# Nanobody design against a DUF3291 protein

The starting design is a 112-residue nanobody (VHH) that lies against a helical face of a DUF3291 domain-containing protein from Microbacteriaceae. Nothing here is measured: the structures and all effects on binding are computed predictions.

Target sequence: MPGSPWTSVLELDPGHEYVVMATRFTVQSRRRLLGIMASTQQLWQSLPTTAGLAGHQFAVAPVRGTLSTLTAWRDRPSLDAFVRGPLHASLATDTRPLMQASRFVDWVTLGSDLPPTWRGADDRLDAA

Starting nanobody: EVQLVESGGGLVQAGGSLRLSCVASGITDGLKLMAWYRQPPGNERDWVATILDDITGYADSVKGRFTVSRDNAKNTLYLQMNSLEPEDTATYYCWDFFRPIWGQGTLVTVSS

Computed backbone of the complex, before any changes:
Amino acid sequence: MPGSPWTSVLELDPGHEYVVMATRFTVQSRRRLLGIMASTQQLWQSLPTTAGLAGHQFAVAPVRGTLSTLTAWRDRPSLDAFVRGPLHASLATDTRPLMQASRFVDWVTLGSDLPPTWRGADDRLDAA
Amino acid sequence: EVQLVESGGGLVQAGGSLRLSCVASGITDGLKLMAWYRQPPGNERDWVATILDDITGYADSVKGRFTVSRDNAKNTLYLQMNSLEPEDTATYYCWDFFRPIWGQGTLVTVSS
Repeated sequence: MPGSPWTSVLELDPGHEYVVMATRFTVQSRRRLLGIMASTQQLWQSLPTTAGLAGHQFAVAPVRGTLSTLTAWRDRPSLDAFVRGPLHASLATDTRPLMQASRFVDWVTLGSDLPPTWRGADDRLDAA
Repeated sequence: EVQLVESGGGLVQAGGSLRLSCVASGITDGLKLMAWYRQPPGNERDWVATILDDITGYADSVKGRFTVSRDNAKNTLYLQMNSLEPEDTATYYCWDFFRPIWGQGTLVTVSS
């Protein structure tokens, strides 16, 4: 599956509990997927300086028209602040009419178990 | 360390053509999800085109005139620009979603 490598933003503490969030978006029109990806560029550029973000990764399945993301957060308030932030909120508002389906899930894992795997994330997304 | 370097910009008359190149150094897994953006003078960066494997997407303002492509043997992303208009005047930037990283830009000036 085409995707980015895992990108670490913070040094991981093996004994610290991190919050991982996985998302999966399926677009209405797969031919528009790359344009929708382009609209997320500012979000991706902001990640190295996003408070509390420990790491991230994304994957694209253009044949199925899906975009998936993984993020790991030092704590839940940091994840909540990112989700409620104006950049994320604006992107969610602009892209929602373009989506066929959206799924998301979060869970806690130890730093020793990061980075998460796409298999583990997909299993959780499927059960959600 | 990954670096992206654009080249091929210059001054061209309206109706003309240019081909831009973006050479990536320091990659080992090939060019996968890449894009061109442009920044007109005094304005924000606008999306131009994206390529993922063999799938391409274009902004409406350039569709039919611009073609994005890549050569993974040379780690190079290309933008073929035809039927250029003065409104295409901008600094053109290569973007790699996966790193993520910008190139330094190449200036295209289209005179009427």

Numbering runs sequentially along each chain rather than following an antibody scheme, and substitutions always refer to the binder.

The binder's framework residues Y37, W47 and W102 rest on the target's helical stretch from G35 to Q45. CDR2 covers the target's L34, V60 and P62. CDR3 reaches from the target's M37, Q41 and W44 across to its strand residue F58 and its N-terminal loop.

## The CDR loops around the target's L34 and F58

The first design is D53K/F98Y. D53 only grazes the target's P2, while F98 lies against its G3, S4 and F58. The prediction is essentially unchanged binding, so the starting design remains the running best. K53 finds no stable partner. Y98 keeps the ring's contacts, adds the target's P5 and hydrogen-bonds to the G3 backbone, but the binder's L52 loses the target's L34.

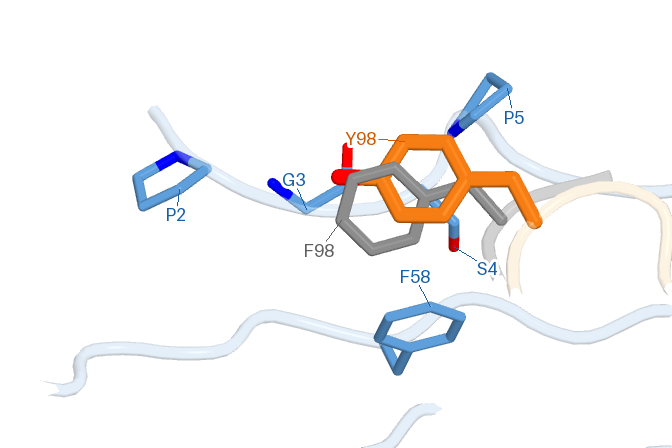
F98Y, with the old side chain in gray, the new one in orange and the target's P2, G3, S4, P5 and F58 in blue. Here and below, any dashes link polar atoms that lie close in one sampled model; only those that persist from model to model count as bonds in the text.

In L52R/G57D/P100V, L52 starts against the target's P2, L34 and V60, while G57 and P100 brush its L34 and W44 respectively. These substitutions severely compromise predicted affinity. No reliable pose emerges, so the cause cannot be traced to any one of them.

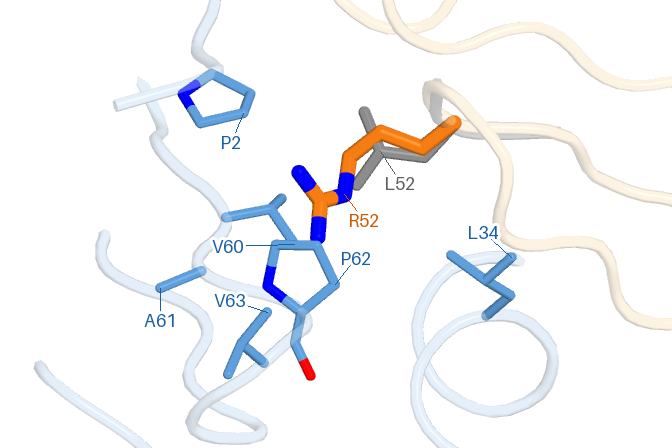
L52R overlaid on the earlier pose, near the target's P2, L34, V60 and P62.

G57R/F97L changes the same glycine and the phenylalanine that sits on the target's M37, A38 and W44. This binder is predicted to fall far short of the running best. Its placement is uncertain. Leucine may cover too little of that nonpolar patch, or arginine may be repelled by the target's nearby R31 and R32.

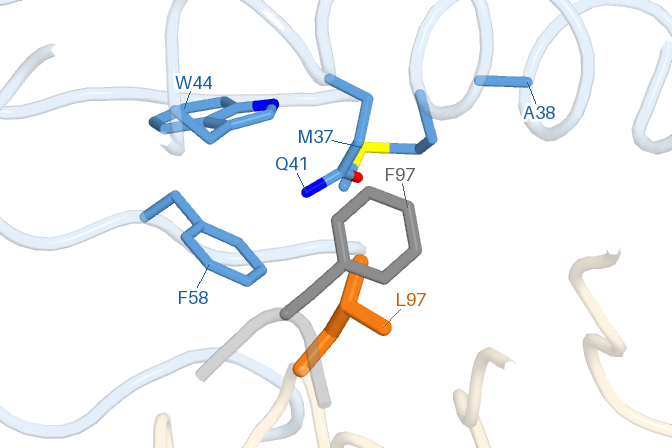
F97L beside the target's M37, A38, Q41, W44 and F58.

Next is L33K/G57A, which replaces a CDR1 leucine touching the target's F58 and again gives G57 a side chain. The result is a much looser predicted binder, with no settled pose. Charge at a hydrophobic contact could be costly, as could the loss of glycine's flexibility.

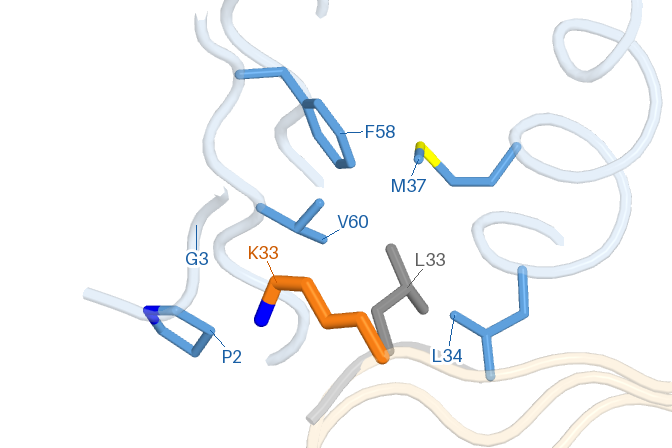
L33K overlaid on the earlier pose, near the target's L34, M37, F58 and V60.

I55R/F97E alters I55, which rests on the target's L34 and P62, along with F97 on the helix. Modelling suggests far poorer binding. There is no dependable pose, but both substitutions bring charge to nonpolar surfaces, where shedding water is probably expensive.

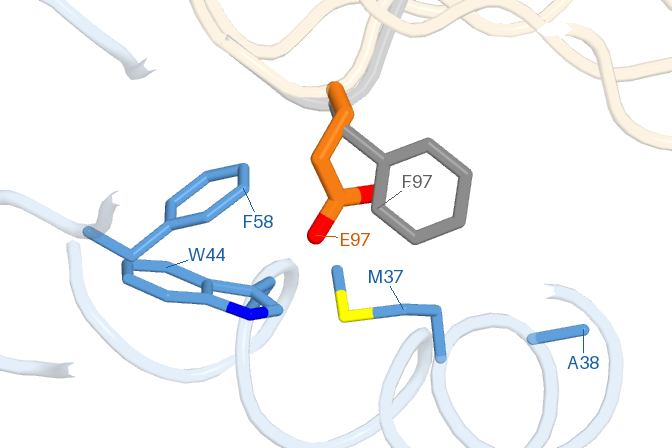
F97E overlaid on the earlier pose, near the target's M37, A38, W44 and F58.

L52F/F97E pairs that glutamate with a ring in place of the leucine by the target's P2, L34 and V60. The pair lowers predicted affinity. F52 keeps those contacts and adds P62, but E97 leaves the target's helix and touches only F58. The binder's Y37 also loses its hydrogen bond to the target's A38 backbone. The weakened hold on the helix is the likelier cause.

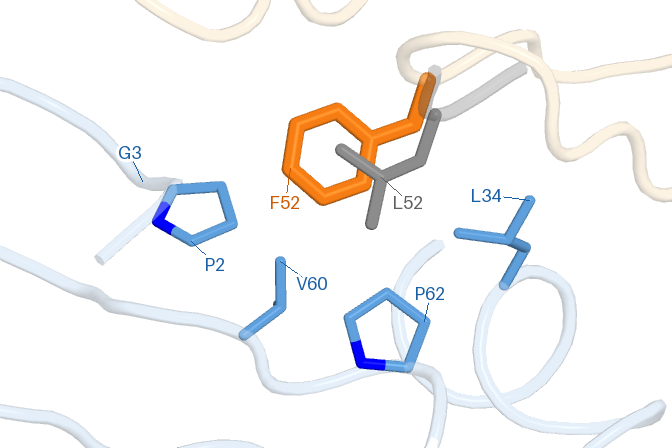
L52F among the target's P2, G3, L34, V60 and P62.

T56P/F98E changes a threonine at the edge of the target's L34 and the ring against its G3, S4 and F58. This binder is expected to underperform the running best by a wide margin, and cannot be placed with confidence. Proline may distort CDR2, and glutamate is a poor stand-in for a nonpolar side chain.

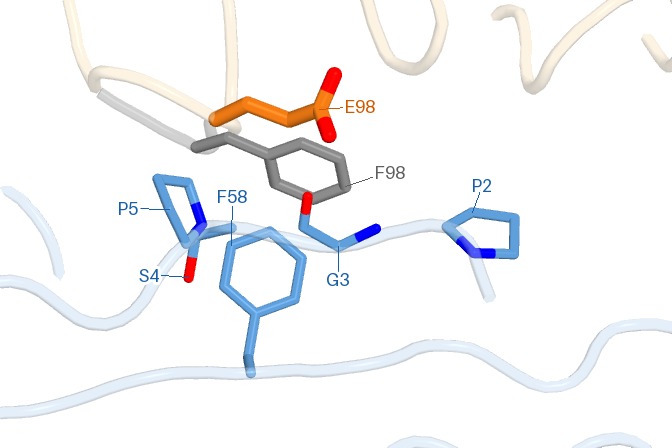
F98E beside the target's P2, G3, S4, P5 and F58.

With F97L/F98N, CDR3 gives up the rings that span the target's M37, W44, F58 and N-terminal loop. The model makes this a far weaker binder and finds no convincing pose. The smaller side chains probably leave too much of that surface uncovered.

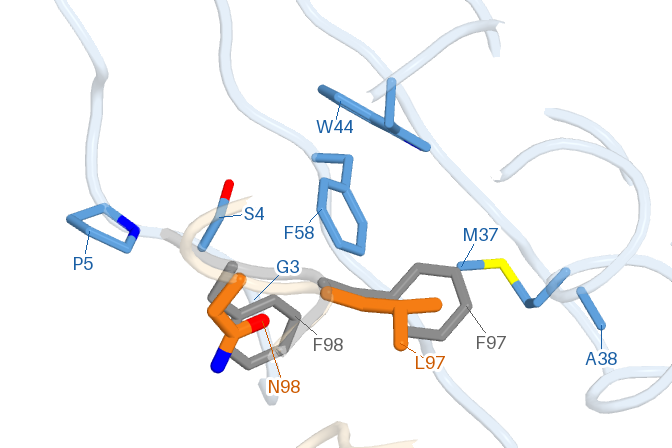
F97L/F98N overlaid on the earlier pose, near the target's G3, S4, M37, W44 and F58.

## The target's P62 loop and the helix around Q41

I55F/W95E replaces the isoleucine on the target's L34 and P62 and the tryptophan on its Q41 and Q45. The calculation points to better binding, and this becomes the running best. F55 lies on the target's P62 and V63, and E95 hydrogen-bonds to Q41. The binder's F97 also gains Q41, though its L33 loses F58. A ring against proline and an acid beside an amide are both plausible gains, and the design does not separate them.

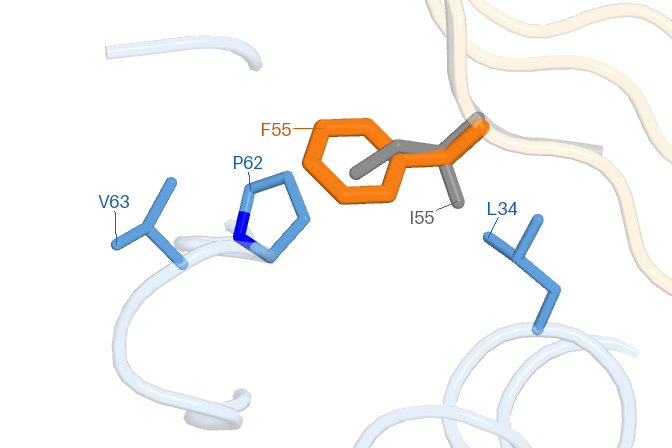
I55F beside the target's L34, P62 and V63.

K32F/E95Y/F97W follows. K32 has no lasting contact, E95 bonds to the target's Q41, and F97 now touches its M37, Q41, W44 and F58. The substitutions boost predicted affinity, and all three are carried forward. F32 reaches the target's P2, and Y95 rests against Q41. W97 adds the target's A38 and a hydrogen bond from its own backbone to W44. The binder's L33 regains F58, while L52 loses P2 and W102 no longer packs against Q45. Broader aromatic coverage is a reasonable explanation for the net gain.

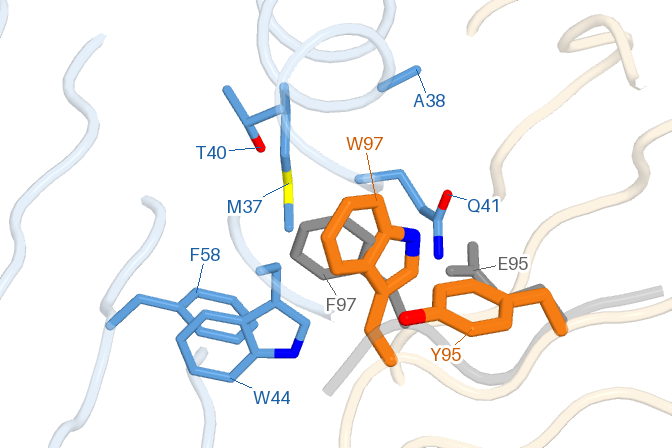
F97W and E95Y against the target's M37, A38, Q41, W44 and F58.

## CDR2 and CDR3 along the helical face

T50L/G57P changes two neighbors of the target's L34: T50 contacts it, and G57 skims it. This binder is predicted to trail the running best badly, with no trustworthy pose. Leucine may be too long for the space, or proline too restrictive for the backbone.

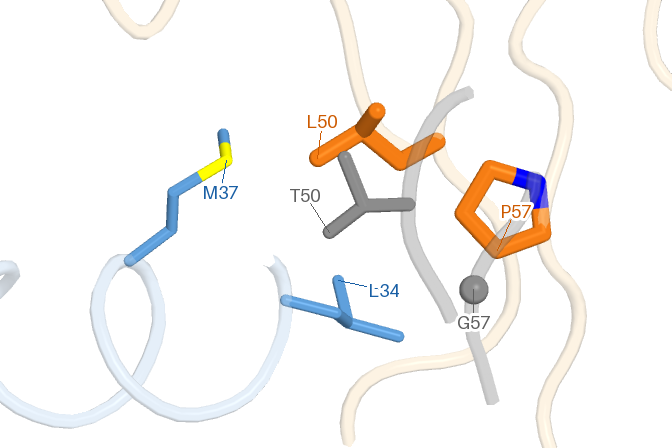
T50L/G57P near the target's L34 and M37.

In W97I/F98Y, the outgoing tryptophan spans the target's M37, A38, Q41, W44 and F58, and F98 lies along its G3, S4 and P5. The outcome is a much looser computed binder whose pose is unresolved. Y98 was tolerated earlier, albeit in another background, so suspicion falls on the loss of the large ring at 97.

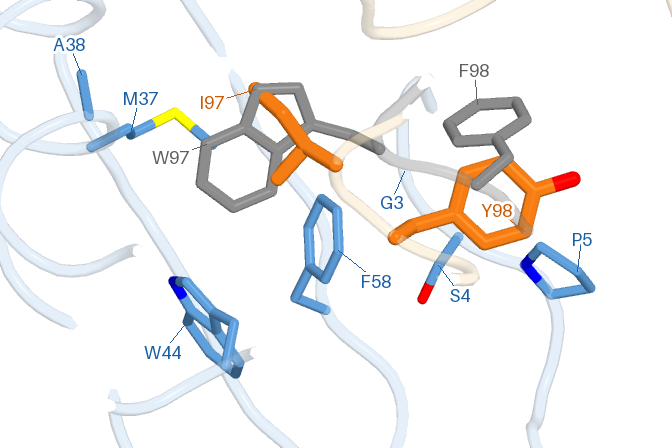
W97I/F98Y near the target's G3, S4, P5, M37, W44 and F58.

L52V/G57F shortens the leucine now touching the target's L34, V60 and P62 and puts a ring at the glycine beside L34. The prediction is far poorer binding, without a credible pose. Valine may not reach far enough, and phenylalanine may crowd the helix.

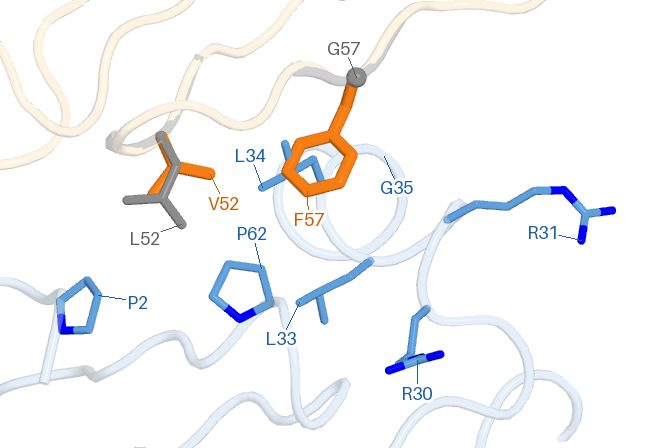
L52V/G57F overlaid on the earlier pose, near the target's R31, L34, G35 and P62.

L52I/G57N makes milder changes at those same two sites around the target's L34. The pair sharply reduces predicted affinity. No clear pose is available to explain why, though branching near the backbone at 52 is a feature shared with the previous design.

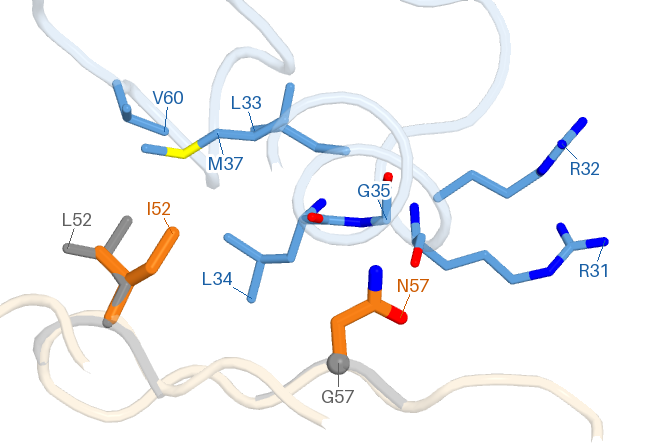
L52I/G57N overlaid on the earlier pose, near the target's R32, L34, G35 and V60.

F55M/Y95N removes the rings on the target's P62 and V63 and on its Q41. This binder is expected to rank far below the running best. M55 trades V63 for L34, and N95 hardly reaches Q41. W97 gains a hydrogen bond to Q41 but loses A38 and its backbone bond to W44, so part of the cost may come from disturbing this neighbor.

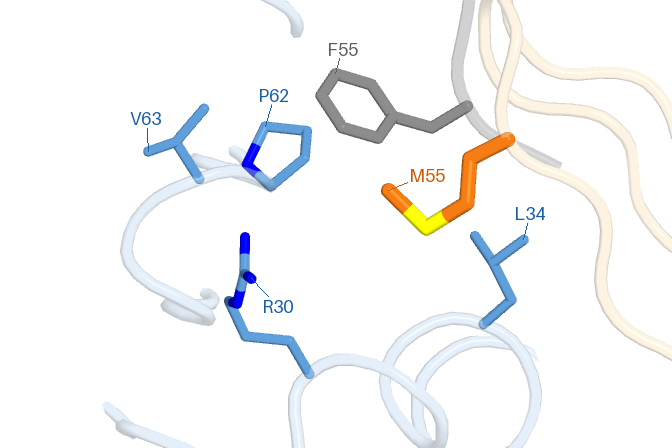
F55M beside the target's R30, L34, P62 and V63.

F55W/G57K enlarges the ring on the target's P62 and V63 and adds a lysine at the edge of L34. The model gives a much weaker binder of uncertain placement. Tryptophan may be too bulky, or lysine, like arginine earlier, may suit the target's R31 and R32 poorly.

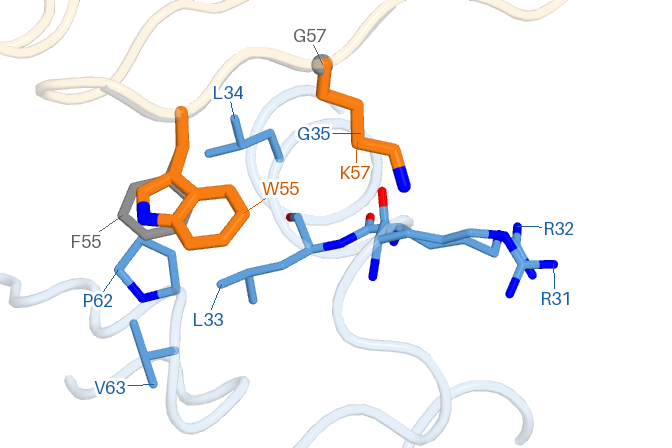
F55W/G57K overlaid on the earlier pose, near the target's R31, R32, P62 and V63.

## The target's N-terminal loop and the helix around R32

F32W/Y95A/W97V changes the binder's contacts with the target's P2, its Q41 and its M37–W44 patch respectively. Modelling indicates far poorer binding. W32 spreads over the target's P2, G3, S4 and V60 and hydrogen-bonds to the G3 backbone. However, A95 makes no lasting contact, V97 only brushes Q41 and W44, and the binder's L33 and W47 lose F58 and L34 respectively. Extra contact on the loop apparently cannot make up for retreat from the helix.

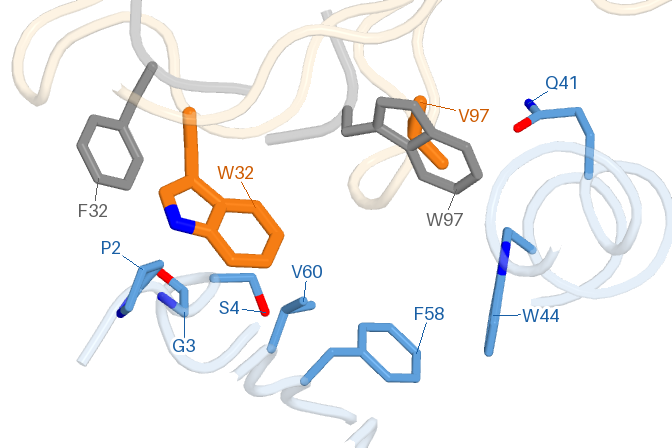
W97V and F32W near the target's P2, G3, S4, Q41, W44 and F58.

T50V/G57D returns to the threonine resting on the target's L34 and the glycine just beside it. The pair raises predicted affinity and becomes the running best. V50 keeps L34, with a methyl in place of a hydroxyl. D57 forms a salt bridge with the target's R32 and a hydrogen bond to the G35 backbone, and the binder's D60 also pairs with R32. The binder's W47 shifts from L34 to S39 and L52 regains P2, while F32 loses P2 and W97 its backbone bond to W44.

Charge pairing probably helps, although V50 may share the credit. D57 also appeared in the much weaker L52R/G57D/P100V design, so its value seems to depend on the surrounding residues.

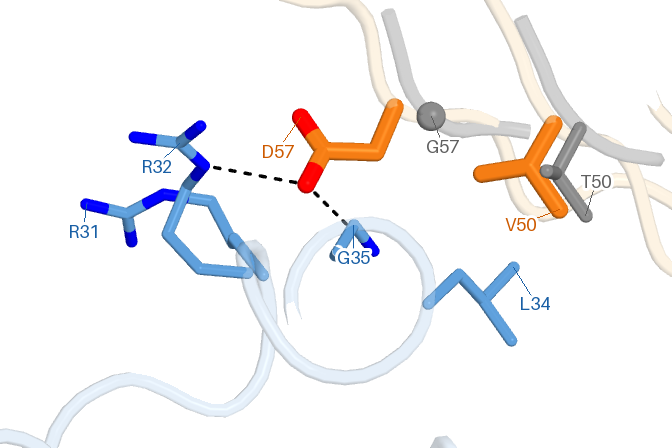
G57D and T50V beside the target's R31, R32, L34 and G35.

L52K/Y95W/F98L replaces L52 on the target's P2, L34 and P62, Y95 on its Q41, and F98 on its P2, G3, S4 and F58. This binder roughly matches the running best in predicted binding and is not carried forward. K52 lies along the target's L34 and V60, presumably using its hydrocarbon stem, so a positive charge is not excluded here. W95 touches Q41 and Q45, while W97 loses Q41. L98 touches only P5, but the binder's F32 takes over G3, S4 and F58, which may compensate.

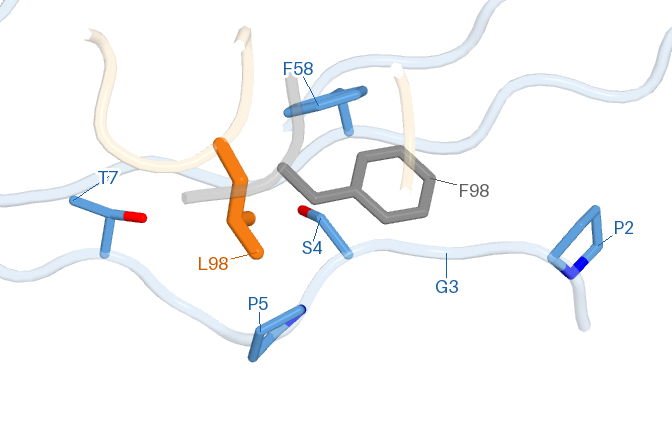
F98L beside the target's P2, G3, S4, P5, T7 and F58.

## The full interface

The best design overall carries K32F/T50V/I55F/G57D/W95Y/F97W. It is predicted to bind far better than the starting nanobody, with a confidently modelled interface.

Final nanobody: EVQLVESGGGLVQAGGSLRLSCVASGITDGLFLMAWYRQPPGNERDWVAVILDDFTDYADSVKGRFTVSRDNAKNTLYLQMNSLEPEDTATYYCYDWFRPIWGQGTLVTVSS

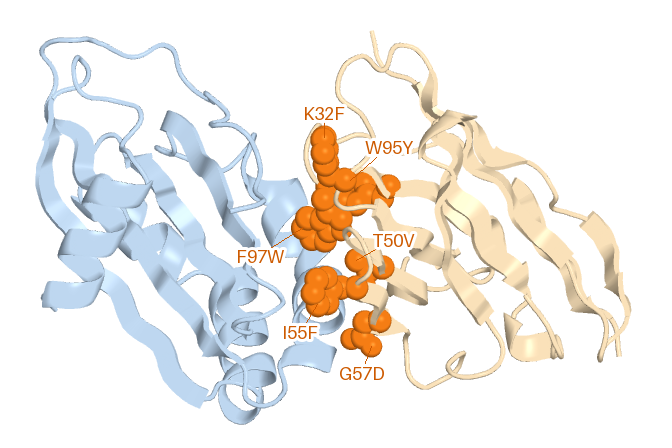
The final complex, with the target in pale blue, the binder in pale orange and side chains that differ from the start as orange spheres.

The predictions favor a large aromatic at binder position 97, with tryptophan covering the target's M37, A38, Q41, W44 and F58. Position 95 does best when it reaches the target's Q41, as tyrosine, tryptophan and glutamate do. Position 98 suits an aromatic against the N-terminal loop, though leucine is tolerated in a design where the binder's F32 fills in. The binder's L33 on the target's F58, and its framework Y37, W47 and W102 on the helix, are worth preserving.

In CDR2, the favored set is a compact valine at 50 and leucine at 52 on the target's L34, phenylalanine at 55 on its P62 and V63, and aspartate at 57 facing its R32. The binder's K63 remains close to that arginine, an unresolved like-charge pairing.

The predictions chiefly argue against an aliphatic or acidic residue at 97, a short side chain at 95, asparagine or glutamate at 98, and a basic, bulky or neutral replacement for glycine at 57. Every substitution was made alongside others, so these preferences are inferences from combinations.